Mutations in a nanobody against a small zinc finger protein

The target was a small CPxCG-related zinc finger protein from Haloferacales. The modelled site lay across its strands and took in nearby helices and loops.

Target sequence: MSETYLCSVCREPTERSYGVRYIVLTCPACGRHGRHVHASLVPLLDRVPESERSDDWEDRPLDERLLEALERGDISLGDTAV

Starting nanobody: EVQLLESGGGLVQPGGSLRLSCAASGFTISDYATYWVRQAPGKGPEWVSTITANSGTTYYADSVKGRFTISRDNSKNTLYLQMNSLRAEDTAVYYCAKIEPESYDSGKRYRGQGTLVTVSS

A model of the two together, with the target as the first chain:
């Protein structure tokens, strides 16, 4: 079974045969080296209240948004498969 | 041999709709994540949407959420992109792509030749 990871910056997908919360690699599309988050975690960001979203929210890296949301308590990973 | 063939592009007015097709051969489309990427004139590639292997979970770029729908028909081995409420900024060559899983790198990507979508009043 294949698991999809999205570049935190440009969202280019990468496939692996294992499920973890993120992997680190150099993105083949944008060249940035960093966290590629498991695609199943991205919808959790919909739970962040709009009042807490910065003006540049849609441009912010996915991993930064997830970490901030976790720190604020807007989301929890207890219900995720990974 | 893996092949991907995009079709369905054309000229459409703002607010219009198009459905892009991507016929796959050499692999079973549901066994791999497949995605659409587009490239507007003079710009770099922009990821549009992904459908995952097996479960068929879908993900969208913020710029297309609510307007575009990725899907596949496993009996025809074909990936689709339904594009509604088209805007001038959607003008681009659209490519479908497939990713091979790899243990040590980002995996090999295959893409087709692309199909041109022009949104113009």
């Amino acid at each position: 079974m294949s698991e999809t990871y999205l570049c935190s910056v440009c969202r280019e997908p990468t496939e692996r045969s294992y499920g973890v919360r993120y992997i680190v690699l150099t993105c083949p599309a944008c060249g940035r080296h960093g966290r590629h988050v498991h695609a199943s975690l991205v919808p959790l960001l919909d739970r962040v209240p709009e009042s807490e979203r910065s003006d540049d929210w849609e441009d912010r890296p996915l991993d930064e948004r997830l970490l901030e949301a976790l720190e604020r308590g807007d989301i929890s990973l207890g219900d995720t498969a990974v | 041999e893996v092949q991907l063939l995009e079709s369905g592009g054309g000229l459409v007015q703002p607010g219009g709709s198009l459905r892009l097709s991507c016929a796959a051969s050499g692999f079973t489309i549901s066994d791999y994540a497949t995605y659409w990427v587009r490239q507007a004139p003079g710009k770099g590639p922009e990821w549009v949407s992904t459908i995952t292997a097996n479960s068929g979970t879908t993900y969208y770029a913020d710029s297309v959420k609510g307007r575009f729908t990725i899907s596949r028909d496993n009996s025809k081995n074909t990936l689709y992109l339904q594009m509604n409420s088209l805007r001038a900024e959607d003008t681009a060559v659209y490519y479908c792509a497939k990713i091979e899983p790899e243990s040590y790198d980002s995996g090999k990507r295959y893409r087709g030749q692309g199909t041109l979508v022009t949104v113009s009043s």

Residues are numbered sequentially along each chain, without an antibody scheme. All structures and binding outcomes here were predictions, with no affinity measurements behind them. Each mutant was made from the template, meaning the best design at that point.

In the starting binder, mutating glutamate 102 to leucine in CDR3 greatly reduced predicted binding. Glu102 had hydrogen-bonded through its backbone to target Arg16, and the mutant could not be placed reliably on the target. Leucine has the same backbone, so that bond alone did not explain the loss. The template kept glutamate.

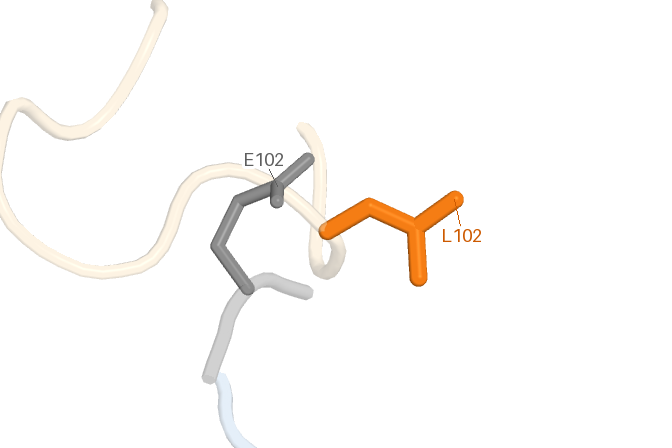
Glutamate 102 to leucine, with the old side chain gray and the new one orange; target residues, otherwise blue, are too distant to appear. Throughout, dashed lines are the polar contacts of just the one model drawn; only those that persist from model to model count as bonds in the text.

The calculations indicated that proline 101 to valine strongly disfavored complex formation. Pro101 had rested against target Glu15, whereas valine gave no dependable model of the complex. Proline restricts the backbone and may have held CDR3 in a suitable shape. It was retained.

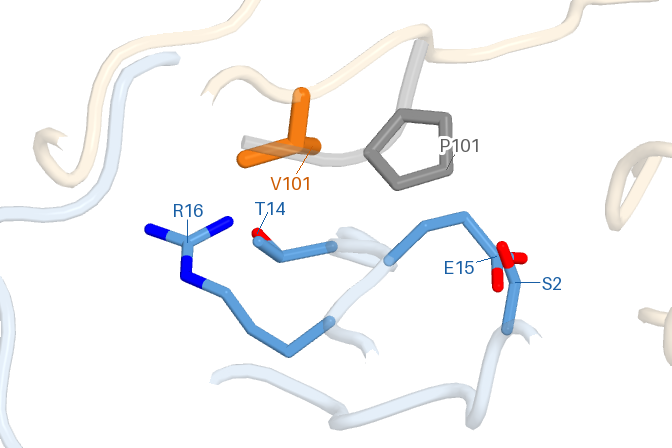
Proline 101 to valine, with target Ser2, Thr14, Glu15 and Arg16.

With aspartate 31 changed to serine in CDR1, predicted engagement of the target increased. Neither residue made a lasting contact, so the benefit was probably indirect. Binder Ser103 gained a backbone hydrogen bond to target Arg16, and a close approach of like charges between binder Asp62 and target Glu58 disappeared. This mutant became the template.

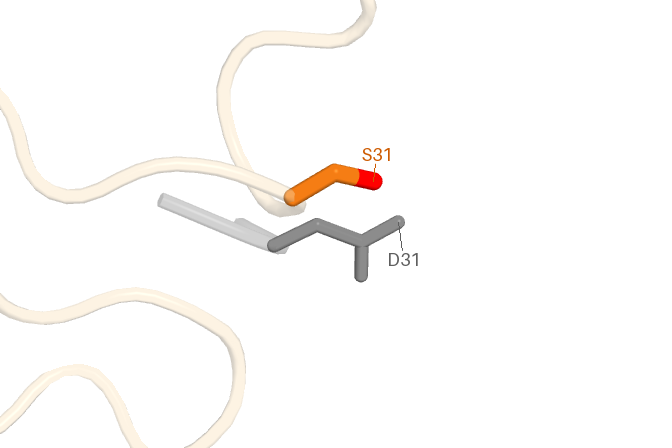
Aspartate 31 to serine, with no target residue near enough to show.

When tyrosine 35 was mutated to tryptophan, modelled binding was severely weakened. Tyr35 had hydrogen-bonded to target Glu12 and lain against both Glu12 and Pro13. Tryptophan is larger and lacks the hydroxyl, which could have spoiled that fit, although the mutant gave no trustworthy complex to inspect. Tyrosine stayed.

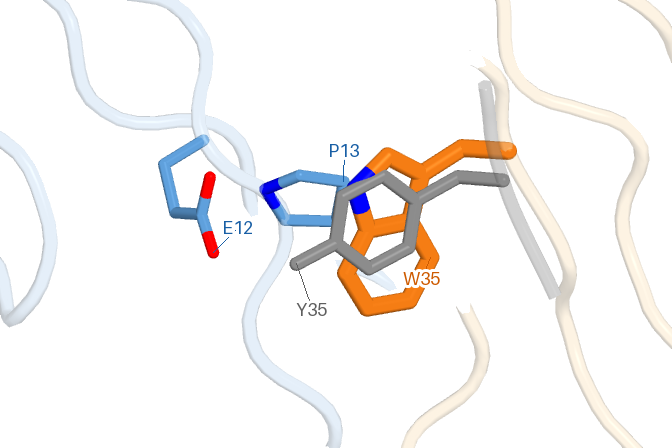
Tyrosine 35 to tryptophan, with target Glu12 and Pro13.

In silico, tyrosine 59 to valine in CDR2 raised affinity substantially. Tyrosine had leaned on Ala39 and Ser40 in a target helix, while valine met Val42 and Pro43 of that helix and Leu6 on a strand. Binder Ala33 gained a backbone hydrogen bond to target Glu15, and binder Thr52 reached target Thr4. In exchange, binder Trp47 lost its packing against target Leu6 and Pro13, and binder Glu102 its bond to target Arg16. The compact, branched side chain seemed to suit this hydrophobic patch and let the nanobody settle differently. Val59 joined Ser31 in the template.

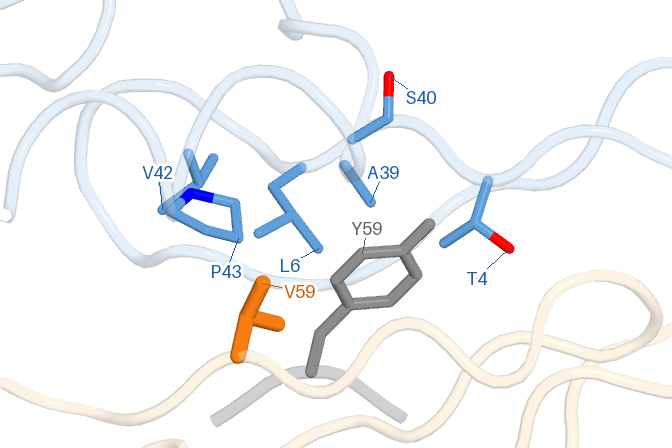
Tyrosine 59 to valine, with target Thr4, Leu6, Ala39, Ser40, Val42 and Pro43.

In this binder, tyrosine 32 to histidine in CDR1 boosted predicted binding. Both rings merely grazed target Glu15, and the only other change was a lost contact between binder Arg109 and target Pro28, so the contacts left the gain unexplained. His32 was carried forward.

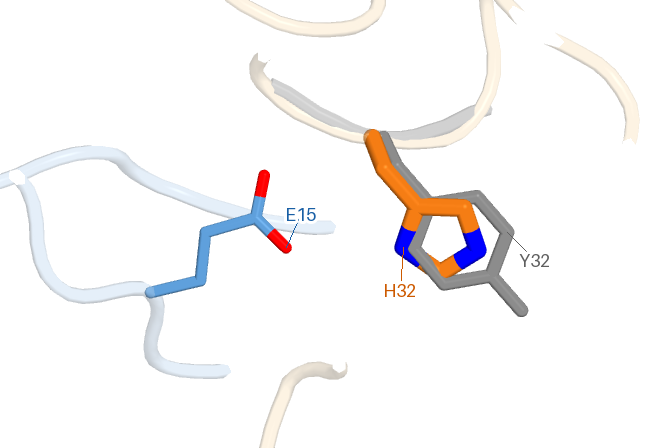
Tyrosine 32 to histidine, with target Glu15.

By calculation, tyrosine 35 to arginine heavily disfavored the complex, and it was discarded. Arginine could in principle pair with target Glu12, yet no convincing bound arrangement emerged. A flexible, charged chain was apparently a poor substitute for a ring that covered target Pro13 while hydrogen-bonding to the glutamate.

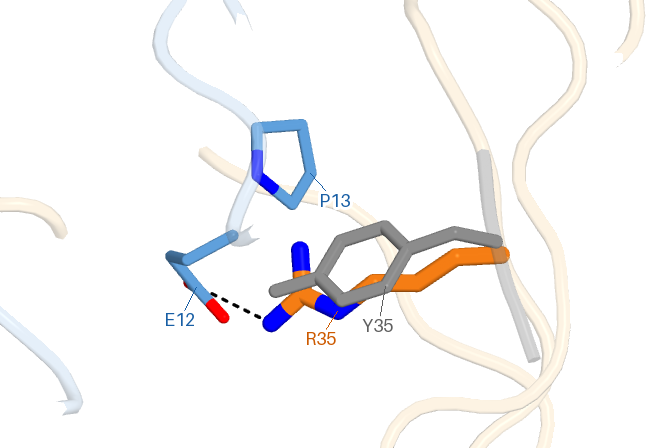
Tyrosine 35 to arginine, with target Glu12 and Pro13.

With alanine 53 changed to lysine in CDR2, modelled engagement waned. Alanine had only brushed target Ser2, Thr4 and Glu15, and lysine formed a hydrogen bond to Ser2. That bond may not have repaid the cost of confining a long side chain. The template was unchanged.

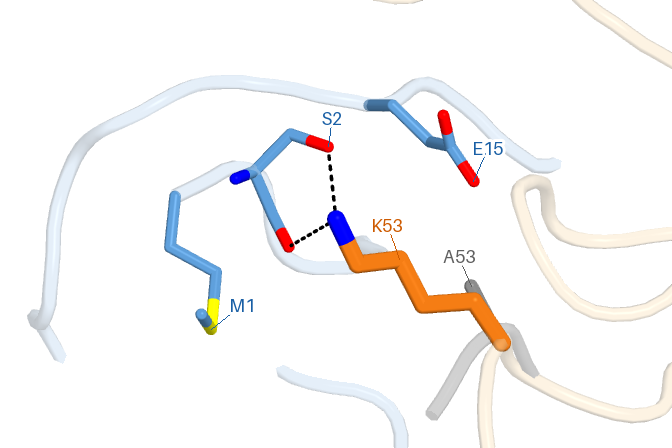
Alanine 53 to lysine, with target Met1, Ser2 and Glu15.

When alanine 53 was mutated to methionine, predicted binding was weakened. Methionine lay against target Ser2, and binder Arg109 regained its contact with target Pro28. Since a charged and a nonpolar long chain had both lost ground, size seemed the likelier problem beside the target's N-terminus. Alanine was kept.

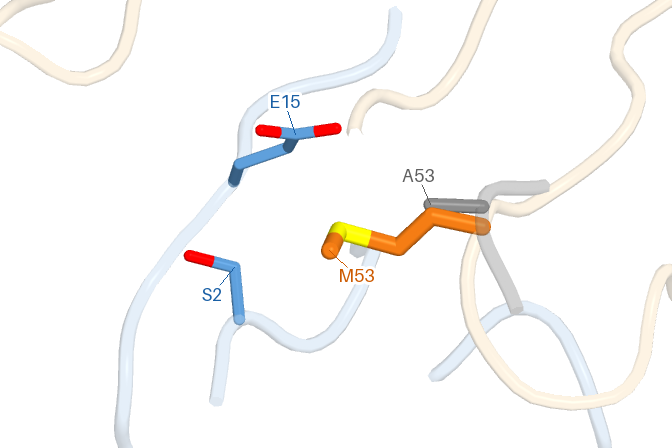
Alanine 53 to methionine, with target Ser2 and Glu15.

Tyrosine 35 to histidine lowered affinity in silico and was not adopted. Histidine still touched target Pro13 but no longer held Glu12, perhaps because it was too short. Binder Ala33 also lost its contacts with target Thr4 and Glu15. Renewed packing of binder Trp47 against target Leu6 and Pro13 did not compensate, even with a salt bridge from binder Asp62 to target Arg11.

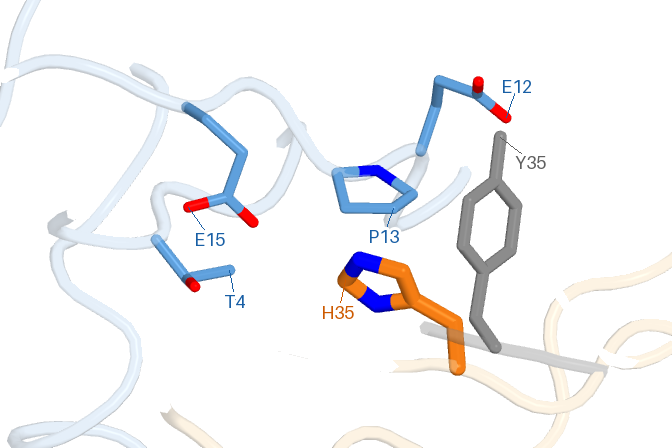
Tyrosine 35 to histidine, with target Thr4, Glu12, Pro13 and Glu15.

In the same template, isoleucine 99 to histidine in CDR3 sharply reduced predicted binding. Isoleucine had stretched along target Pro13, Thr14 and Glu15, while histidine reached only Thr14. Binder Arg109 also lost its hydrogen bonds to target Thr14 and the Pro13 backbone. The flat, polar ring probably fitted the strand poorly and disturbed that arginine. Ile99 remained.

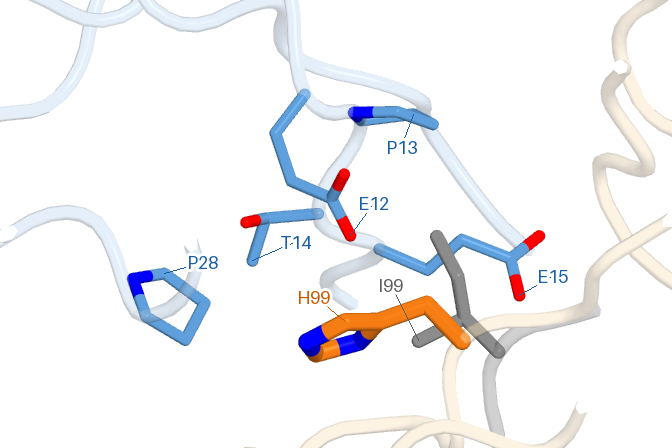
Isoleucine 99 to histidine, with target Glu12 through Glu15 and Pro28.

The calculations indicated that returning valine 59 to tyrosine strongly disfavored complex formation. The ring contacted target Ala39, Ser40 and Pro43 and hydrogen-bonded to the Ser40 backbone, but gave up Leu6 and Val42. Binder Ala33 and Thr52 both lost their packing against target Thr4. Close nonpolar fit appeared to outweigh the added bond, and valine stayed.

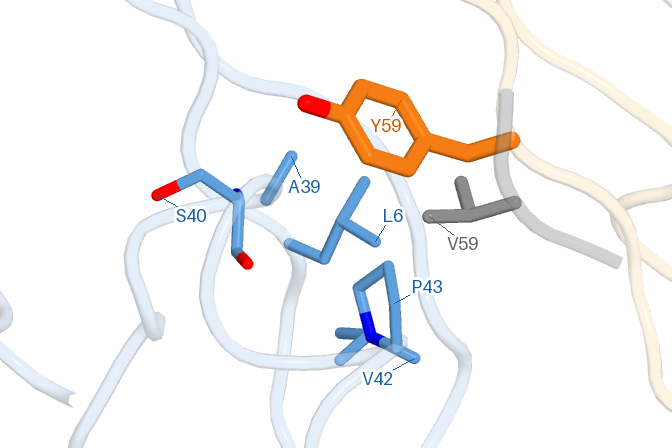
Valine 59 to tyrosine, with target Leu6, Ala39, Ser40, Val42 and Pro43.

With threonine 50 changed to serine in CDR2, computed engagement fell steeply. Threonine had lightly touched target Thr4, Leu6 and Pro13, and serine no longer reached Thr4. Binder Arg109 lost its hydrogen bond to target Thr14 while gaining packing against Glu12, and binder Glu102 picked up contacts with target Arg16 and Ser17. The missing methyl may have supported the surrounding interface, though such faint contacts hardly explained so large a loss. Threonine was retained.

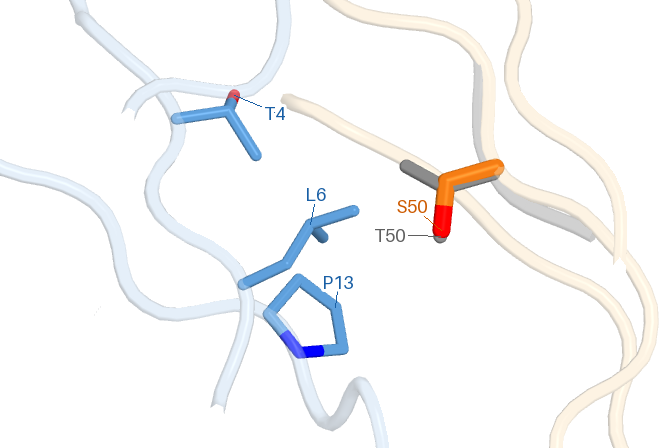
Threonine 50 to serine, with target Thr4, Leu6 and Pro13.

When valine 59 was mutated to serine, modelled binding was greatly weakened. Serine only skimmed target Leu6 and Val42 and missed Pro43. It was presumably too small and polar for a patch where tyrosine had seemed too bulky. The template kept Val59.

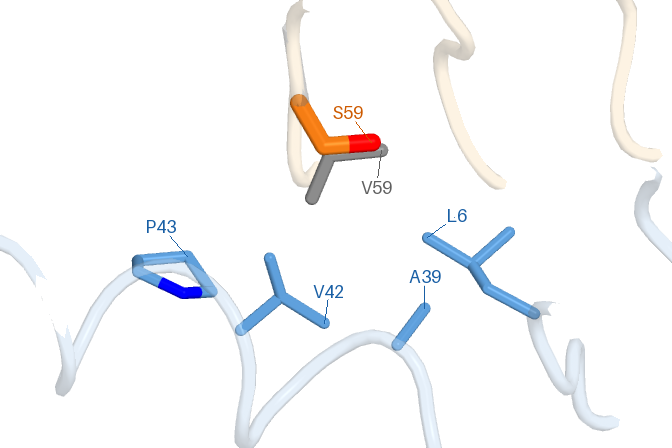
Valine 59 to serine, with target Leu6, Ala39, Val42 and Pro43.

In silico, glutamate 102 to glutamine left affinity about the same, and it was not carried forward. Glu102 had no persistent contact in this template, and glutamine only brushed target Glu15 and Arg16. The charge therefore looked dispensable. Leucine's earlier loss might have reflected a need for polarity, though it came in a different template.

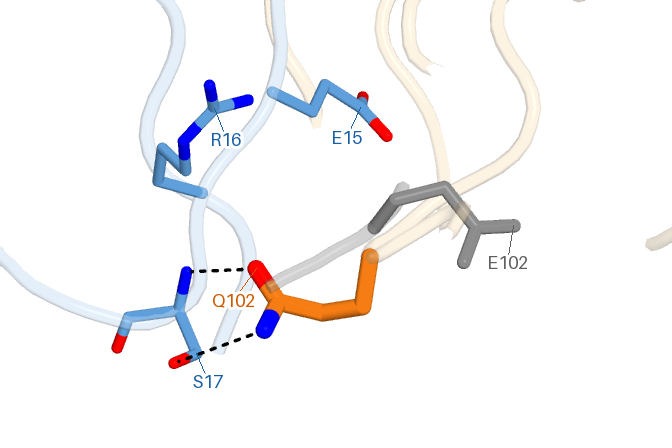
Glutamate 102 to glutamine, with target Glu15, Arg16 and Ser17.

In this binder, serine 103 to aspartate in CDR3 did not appreciably alter predicted binding. Serine by then only grazed target Arg16. Aspartate hydrogen-bonded to target Ser17, and binder Glu102 recovered its backbone bond to target Arg16. These bonds may simply have replaced bonds to water. Serine stayed.

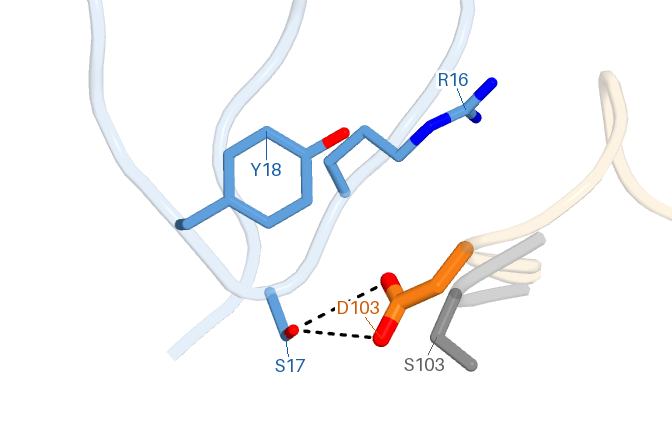
Serine 103 to aspartate, with target Arg16, Ser17 and Tyr18.

The best design overall combined aspartate 31 to serine, tyrosine 32 to histidine and tyrosine 59 to valine. It was predicted to bind far better than the starting nanobody, and its interface was modelled with confidence.

Final nanobody: EVQLLESGGGLVQPGGSLRLSCAASGFTISSHATYWVRQAPGKGPEWVSTITANSGTTVYADSVKGRFTISRDNSKNTLYLQMNSLRAEDTAVYYCAKIEPESYDSGKRYRGQGTLVTVSS

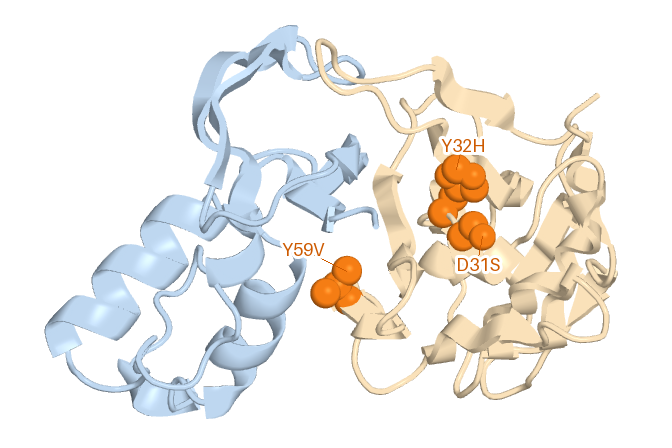
The final complex, with the target pale blue, the binder pale orange and the side chains that differ from the start as orange spheres.

Taken together, the predictions favored a binder that held the target strand from Glu12 to Arg16 and covered the patch of Leu6, Val42 and Pro43. On the binder, the strand called for the ring and hydroxyl of Tyr35 and the branched aliphatic chain of Ile99. These were accompanied by backbone hydrogen bonds from Ala33 and Asp105 and a salt bridge from Arg109 to target Glu12, none probed by direct mutation. The patch called for a compact hydrophobic residue at binder position 59, with valine the best of those tried.

Elsewhere on the binder, the predictions favored Thr50, Pro101 and a small residue at 53, along with Ser31 and His32 for less evident reasons, and they tolerated polar exchanges at 102 and 103. They argued against replacing Tyr35, putting histidine at 99 or leucine at 102, lengthening 53, or giving up the nonpolar fit at 59, even for an added hydrogen bond.